ParE4 from Brevundimonas belongs to the ParE family of toxins, which form part of bacterial toxin–antitoxin systems. The site considered here was a helical face of the protein together with the edge of a neighbouring strand, a surface that mixes hydrophobic and charged side chains. The binder was a nanobody, numbered sequentially along its chain and not by an antibody convention. All structures and binding effects described below came from computation, and none was measured.

Target sequence: MTRLRLSEDAEADLRLIFWQGLEMFGARQTETYISGLEDQLQQLLLFPDTGRLHTDIQPPVRVQPYGAHVIIYEHIDDIVAVLRIRSAREDWTASPLGSDWP

Starting nanobody: DVQLQESGGGSVQAGGSLTLSCTASGLLLALLDFGWYRQAPGKERELIATIDPFGIAKYKDSVQGRFIITRDNTGDNTKSTVTLQMNRLKPEDTAVYYCNTKLPPRSSSTWGQGTRVTVSS

Structure prediction before any mutation:
Amino acid sequence: MTRLRLSEDAEADLRLIFWQGLEMFGARQTETYISGLEDQLQQLLLFPDTGRLHTDIQPPVRVQPYGAHVIIYEHIDDIVAVLRIRSAREDWTASPLGSDWP
Amino acid sequence: DVQLQESGGGSVQAGGSLTLSCTASGLLLALLDFGWYRQAPGKERELIATIDPFGIAKYKDSVQGRFIITRDNTGDNTKSTVTLQMNRLKPEDTAVYYCNTKLPPRSSSTWGQGTRVTVSS
């Protein structure tokens, strides 16, 4: 019933996570990390309101931590719309959608 | 965790056309390149066409200009259909054809049963 949608930026974020993981940790660890990320996305489809709502951001977004990253998403109707997957070590609270977002 | 199913194989006369389909399901298809491989009797599997998440296709020289790989982006990020249109088929194209996915630069190791294509002279 609930469907997943990834923005173009979130897809690019995923690719960067994968490539950086390969470079830093090798294939085995990276595949494990990506598999866990997939599991976290499945959990969000089951329980879409799990991520903490941040109303200090317009429009408001939900944030779900996973490992070294945070999943930034909206839950609208029957869609979990992932907007970004940012590093947890960044100051994403200052610019959650990146510098190219209005 | 990607599930793949190939279809569309059959027998055709030389010069004919066939369309193969590969249906894929999974949550992170956006990371994946898709490819078509084939294995002729007594030979190793060979990669013949790839398509990346942006729709950019690459072909082995032996099929360039005759085969077309496409990827259908329906609104559901968890399902995709990858198609191989094969034109001007030659007896040398006789093989079992396999769809596969890979995370660039790596390949998935999972292979299905494939779909058989037979081209008669």

In the starting model, the binder's CDR1 lay along the site, with Leu27 against target Glu38 and Gln42, and Leu28, Ala30 and Leu31 near target Glu11, Leu14 and Arg15. Pro53 and Phe54 of CDR2 also met Arg15, while CDR3 reached target Phe18, Leu22 and Glu31. This design served as the first lead.

## Round 1: L27H/R106Y

The predicted effect of L27H/R106Y was unfavorable for binding. In the current lead, Leu27 rested against target Glu38 and Gln42, and Arg106 in CDR3 formed a salt bridge with target Glu31. The variant could not be placed reliably on the target, so its contacts were unknown. It exchanged an aliphatic side chain for a polar ring and removed a positive charge, and either could have been responsible.

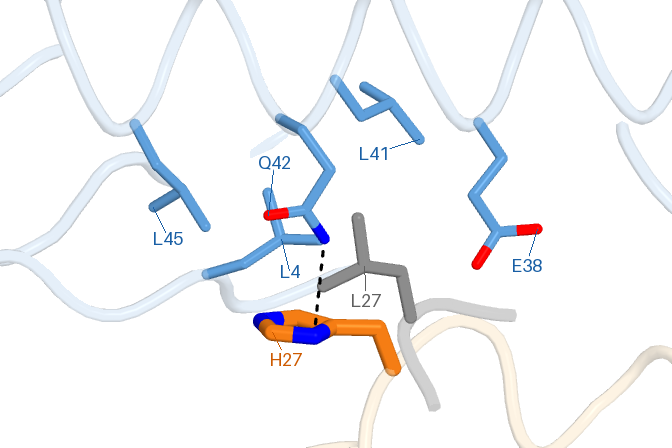
L27H near target Leu4, Glu38, Leu41, Gln42 and Leu45, with the old side chain in gray, the new one in orange and target residues in blue. Only one of the repeated predictions is pictured each time, with dashes for its possible hydrogen bonds; the description keeps to bonds found in a majority of the models.

## Round 2: L28K/L31M

L28K/L31M was expected to weaken binding. Both CDR1 leucines had touched target Leu14, with Leu28 also meeting Glu38 and Leu31 meeting Arg15 and Ile34. No dependable binding geometry emerged for the variant. Lysine might in principle pair with Glu38, but a charge beside Leu14 could be costly, and methionine lacks the branched shape of leucine.

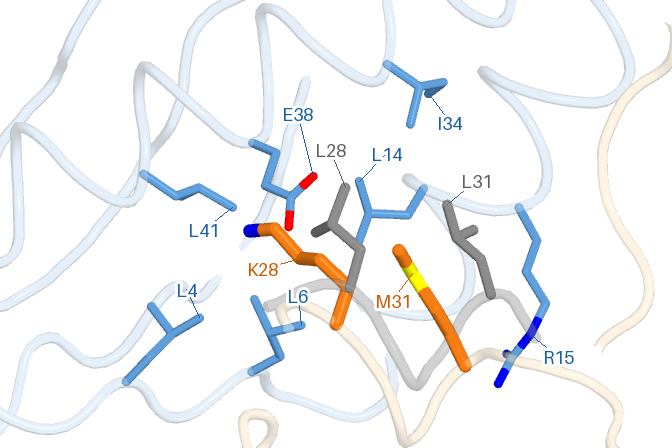
L28K/L31M laid onto the earlier design's pose, near target Leu14, Arg15, Ile34 and Glu38.

## Round 3: A30K/F54D

Our calculations predicted that A30K/F54D would reduce binding. Ala30 had sat against target Glu11, its backbone hydrogen bonded to target Arg15, and Phe54 had leaned on the same arginine. Each replacement offered a charge opposite to that of its neighbour, yet the model of the complex became uncertain. Exposed charge pairs often gain too little to repay the loss of their surrounding water.

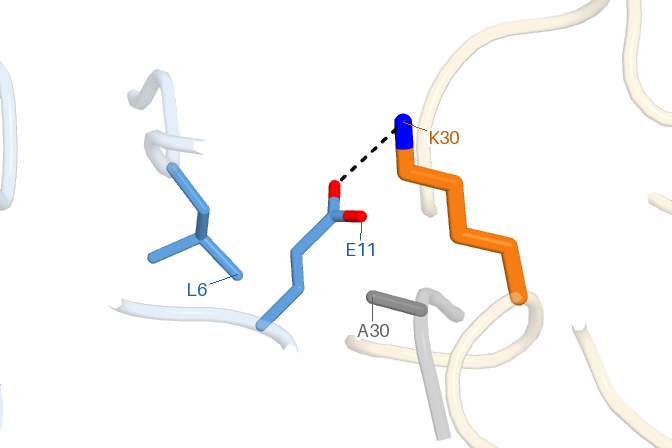
A30K beside target Leu6 and Glu11.

## Round 4: L28G/L31F

Against the target, the L28G/L31F form was predicted to perform worse than the current lead, and it found no well-defined position. Glycine removed the side chain that had covered target Leu14 and Glu38, while phenylalanine put a rigid ring where Leu31 had fitted among target Leu14, Arg15 and Ile34. Extra bulk at one position apparently did not make up for its loss at the other.

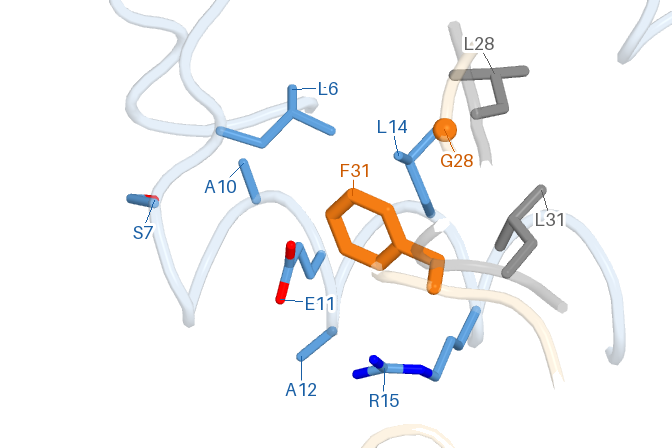
L28G/L31F laid onto the earlier design's pose, near target Leu6, Glu11, Leu14 and Arg15.

## Round 5: A30P/L103K

A30P/L103K made the binder less sticky toward the target in the prediction. The variant's placement was too uncertain to read, but both replacements had plausible costs. Proline constrains the backbone, here at the point where Ala30 had hydrogen bonded to target Arg15. In CDR3, lysine brought a charge to the spot where Leu103 had lain against the ring of target Phe18.

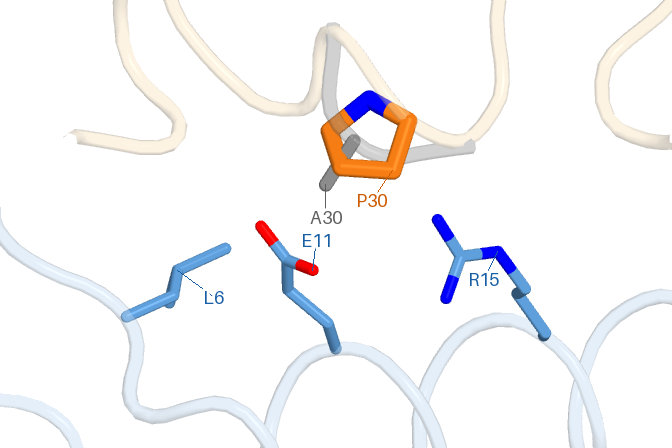
A30P beside target Leu6, Glu11 and Arg15.

## Round 6: L28F/L31G

The computed effect of L28F/L31G on binding was unfavorable, again without a trustworthy model of the complex. This reversed the arrangement of round 4, enlarging the residue next to target Leu14 and Glu38 and stripping the side chain that had reached target Ile34. The results suggested that the two leucines suited the surface around Leu14 as a pair, although neither was changed alone.

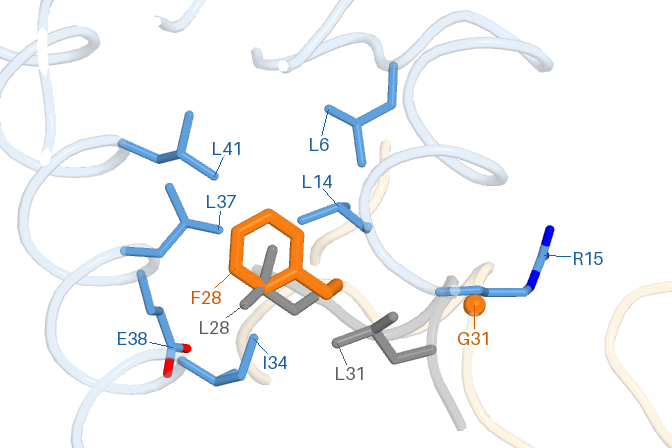
L28F/L31G laid onto the earlier design's pose, near target Leu14, Arg15, Ile34 and Glu38.

## Round 7: A30R

A30R was expected to weaken binding. The small alanine beside target Glu11 became a long, positively charged residue, and the binder no longer settled convincingly on the site. Because this replacement stood alone, it showed that a nearby glutamate was not enough to make arginine favorable. The space between target Glu11 and Arg15 may have been too tight, or Arg15 may have repelled the new charge.

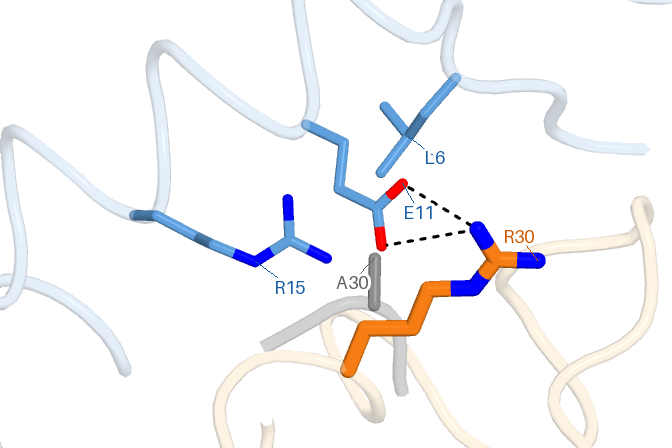
A30R beside target Leu6, Glu11 and Arg15.

## Round 8: A30V/L103F

In our calculations, A30V/L103F was predicted to strengthen binding, and it became the current lead. Val30 kept the contact with target Glu11, although the backbone hydrogen bond to Arg15 was not seen in this model. Where Leu103 had touched only target Phe18, Phe103 also reached Glu31 and Ile34. Elsewhere, binder Leu27 gained contact with target Leu4.

Both replacements added nonpolar surface without adding charge. The wider reach of the phenylalanine offered a plausible explanation, but its share could not be separated from that of the valine.

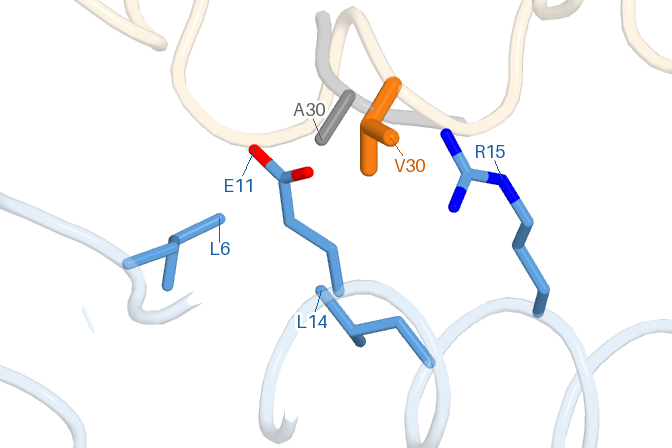
A30V among target Leu6, Glu11, Leu14 and Arg15.

## Round 9: V30K/P104Y

The V30K/P104Y form was predicted to perform far worse than the current lead. Val30 had touched target Glu11 and Pro104 had rested on target Phe18, whereas the variant had no reliable bound arrangement. A long basic residue at position 30 had again accompanied a loss. Removing the proline may also have loosened CDR3.

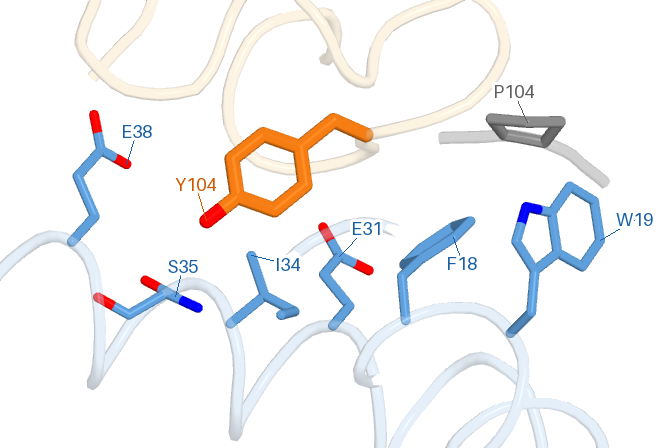
V30K/P104Y laid onto the earlier design's pose, showing P104Y with target Phe18, Trp19, Glu31 and Ile34.

## Round 10: P53W/P105Y

P53W/P105Y rendered the modelled binder stickier toward the target, and both replacements were carried forward. In CDR2, Pro53 had only grazed target Arg15, and Trp53 made similarly light contact with Glu11 and Arg15. In CDR3, Pro105 had touched target Leu22, whereas Tyr105 lay against Phe18.

Large aromatic rings could plausibly cover more of this helix than prolines, but the contacts explained the gain only in part. They also shifted in later models of the same design, where Trp53 lay on target Arg15 and Trp19, and Tyr105 on Leu22.

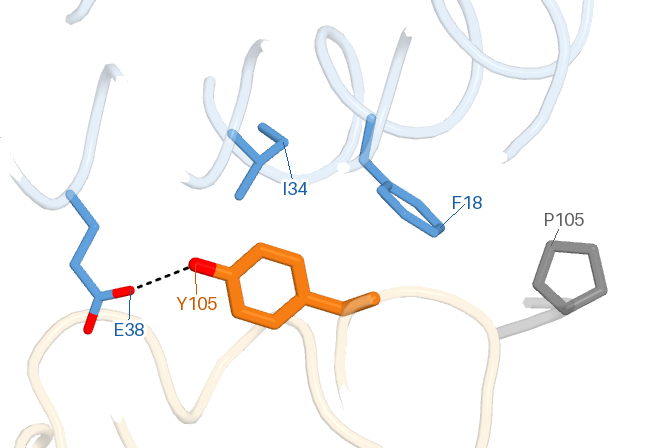
P105Y with target Phe18, Ile34 and Glu38, the old binder laid onto the new pose.

## Round 11: R106L

The predicted effect of R106L was favorable for binding, and this variant became the current lead. Arg106, which had begun with a salt bridge to target Glu31, was by now hardly in contact with it. Leu106 fitted against target Phe18, Ala27 and Glu31. Binder Phe103 also regained contact with target Ile34, which had come and gone between models, and binder Ser108 formed a hydrogen bond to Glu31.

As a single replacement, it could be credited with the gain. Leucine probably extended the hydrophobic cluster around Phe18, while serine provided a polar partner for the glutamate.

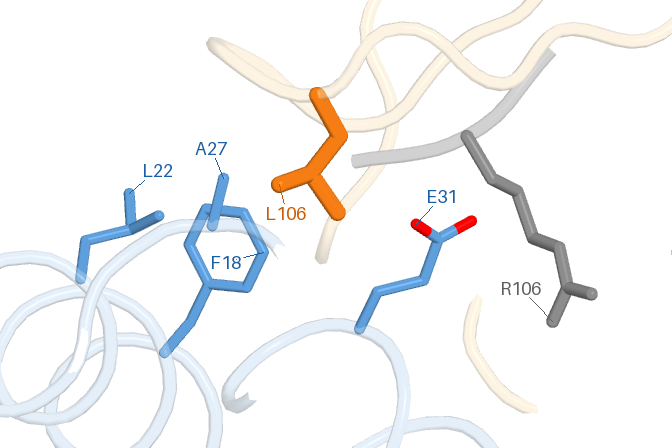
R106L with target Phe18, Leu22, Ala27 and Glu31, the old binder laid onto the new pose.

## Round 12: L27N/Y105M

L27N/Y105M was expected to weaken binding greatly. Leu27 now occupied a patch formed by target Leu4, Glu38, Leu41, Gln42 and Leu45. Asn27 kept Glu38 and hydrogen bonded to Gln42, but lost the target leucines. Met105 retained the contact of Tyr105 with target Leu22 and added Trp19. Meanwhile, binder Trp53 gained contact with target Phe18 and binder Leu31 lost it.

The likeliest reading was that a hydrogen bond did not compensate for uncovering the leucine patch, though the methionine may have contributed.

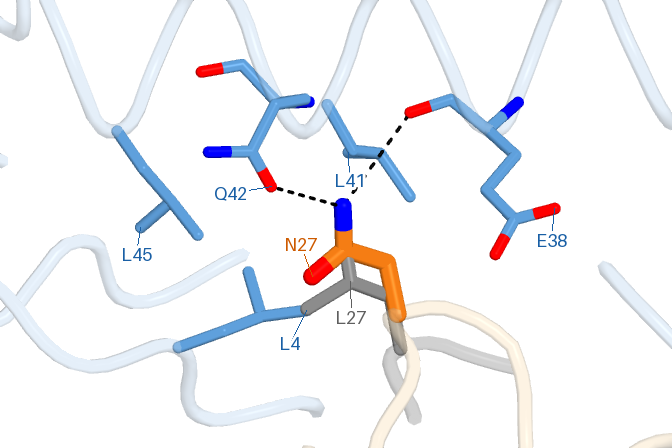
L27N among target Leu4, Glu38, Leu41, Gln42 and Leu45.

## Round 13: W53P/F103L

Our calculations predicted weaker binding for W53P/F103L, which restored two starting residues. Trp53 had covered target Arg15 and Trp19, whereas proline only brushed Arg15. Leu103 kept target Phe18 but fell short of Ile34, and binder Leu31 and Leu106 both lost touch with Phe18. This suggested that at least one of the two rings helped to hold the surrounding residues against the target.

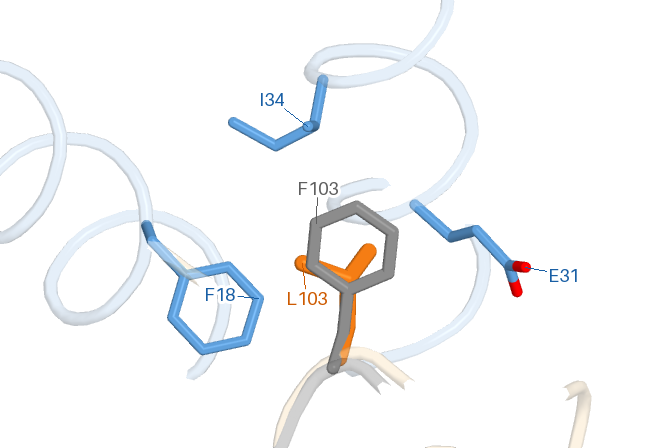
F103L beside target Phe18, Glu31 and Ile34.

## Round 14: L27F

The L27F form was predicted to perform far worse than the current lead. Phe27 still touched target Leu4, Glu38, Gln42 and Leu45, losing only Leu41. So modest a change in contacts did not fully account for so large a drop. A flat ring may have been unable to settle as deeply as the branched leucine, and hydrophobicity alone was evidently insufficient here.

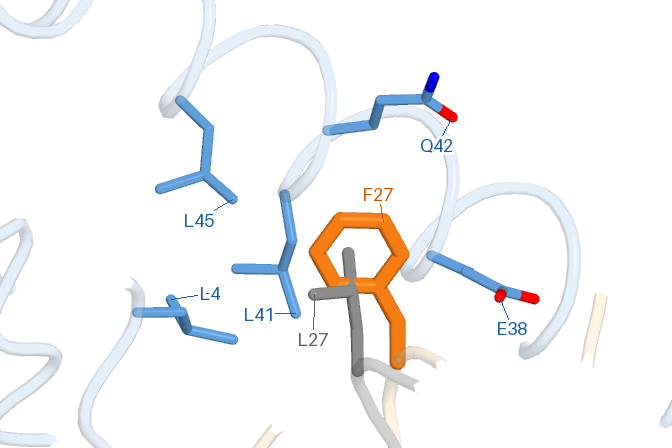
L27F among target Leu4, Glu38, Leu41, Gln42 and Leu45.

## Round 15: L106M

L106M left the modelled binder about as sticky toward the target as before, and the current lead kept its leucine. Met106 preserved the contacts with target Phe18, Ala27 and Glu31 and added Thr30, while binder Leu31 lost Phe18. The position seemed to accept either nonpolar side chain, with no clear benefit from the longer reach.

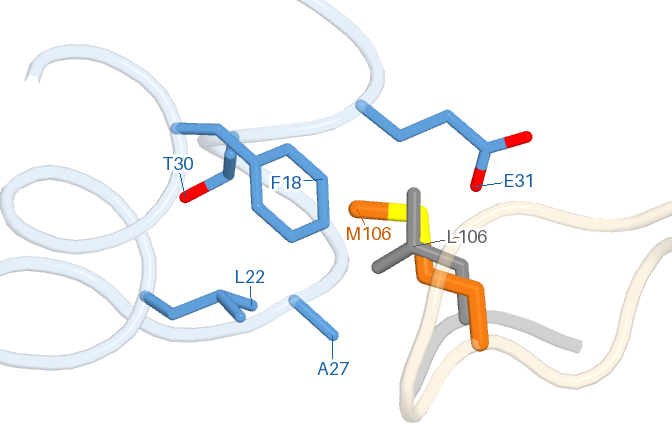
L106M with target Phe18, Leu22, Ala27, Thr30 and Glu31.

## Round 16: P104M/Y105I

The computed effect of P104M/Y105I was strongly unfavorable for binding. Pro104 had lain on target Phe18, but Met104 made no consistent contact with the target. Ile105 lost the contact of Tyr105 with target Leu22 and only skimmed Glu31. Both new residues were hydrophobic, so the loss may have reflected a change in loop shape. Each variant lacking Pro104 fared badly, although always alongside a second replacement.

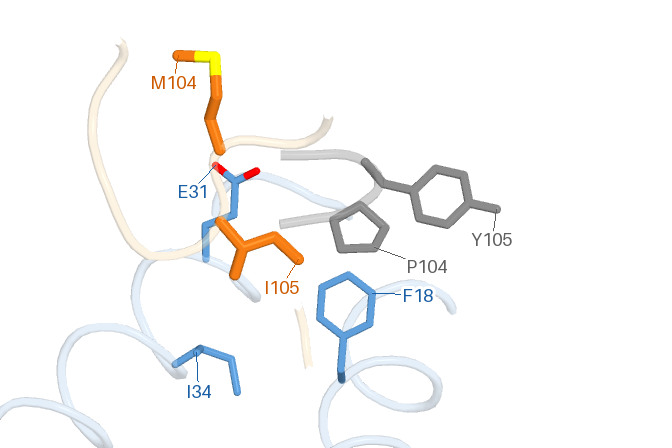
P104M/Y105I with target Phe18, Glu31 and Ile34, the old binder laid onto the new pose.

## Round 17: L31V/F54L

L31V/F54L was expected to weaken binding substantially. Leu31 had spanned target Leu14, Arg15, Phe18 and Ile34, whereas the shorter valine reached only Leu14 and Arg15. Neither Phe54 nor Leu54 held a steady contact with the target. The contacts therefore pointed to position 31, though an indirect effect through CDR2 could not be excluded.

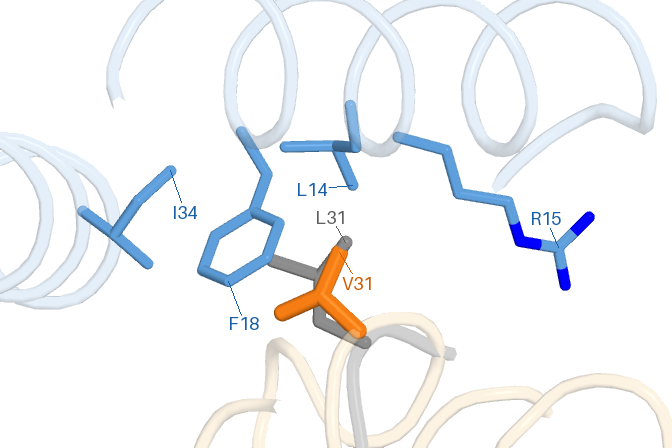
L31V among target Leu14, Arg15, Phe18 and Ile34.

## The final design

The best design overall was that of round 11, carrying A30V/P53W/L103F/P105Y/R106L. It was predicted to bind far better than the starting nanobody, with moderate confidence in the modelled interface.

Final nanobody: DVQLQESGGGSVQAGGSLTLSCTASGLLLVLLDFGWYRQAPGKERELIATIDWFGIAKYKDSVQGRFIITRDNTGDNTKSTVTLQMNRLKPEDTAVYYCNTKFPYLSSSTWGQGTRVTVSS

In this model, the backbone of Val30 again hydrogen bonded to target Arg15. The binder's framework also took part, with Asn77 hydrogen bonding to target Glu11 and the backbone of Leu6, and Thr78 touching target Leu4. Binder Asp1 made a backbone hydrogen bond to target Glu38, while also bringing a like charge close to it.

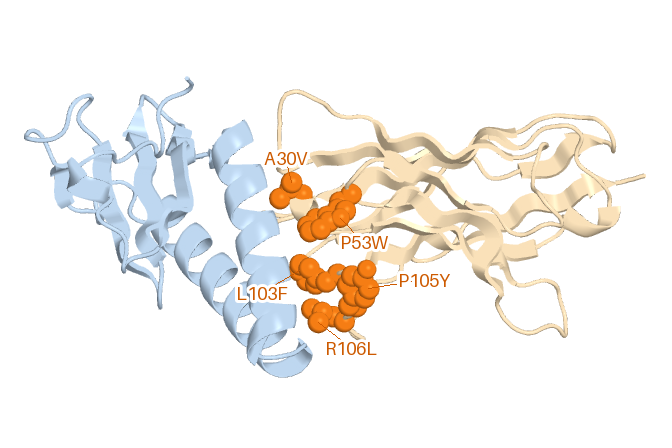
The whole final complex, with the target in pale blue, the binder in pale orange and the side chains that differ from the start as orange spheres.

## What the target wanted from a binder

The predictions favored closely fitted nonpolar side chains, despite the many charges on this face of ParE4. In CDR1, they favored leucine at position 27 for the patch of target Leu4, Leu41 and Leu45, and leucines at 28 and 31 over target Leu14, with the latter extending to Phe18 and Ile34. Position 30 suited a small uncharged residue such as valine or alanine.

Around target Phe18, the favored CDR3 combined Phe103, Pro104, Tyr105 and either leucine or methionine at 106, with Ser108 as a polar partner for target Glu31. In CDR2, tryptophan at 53 covered target Arg15 and Trp19. Support for most of these choices came from paired replacements, and only positions 27, 30 and 106 were tested alone.

The predictions argued against a ring or a polar residue at 27, against shortening or reshaping the leucines at 28 and 31, and against replacing Pro104. They also disfavored adding charge merely because an opposite charge lay nearby, most clearly with a long basic side chain at position 30.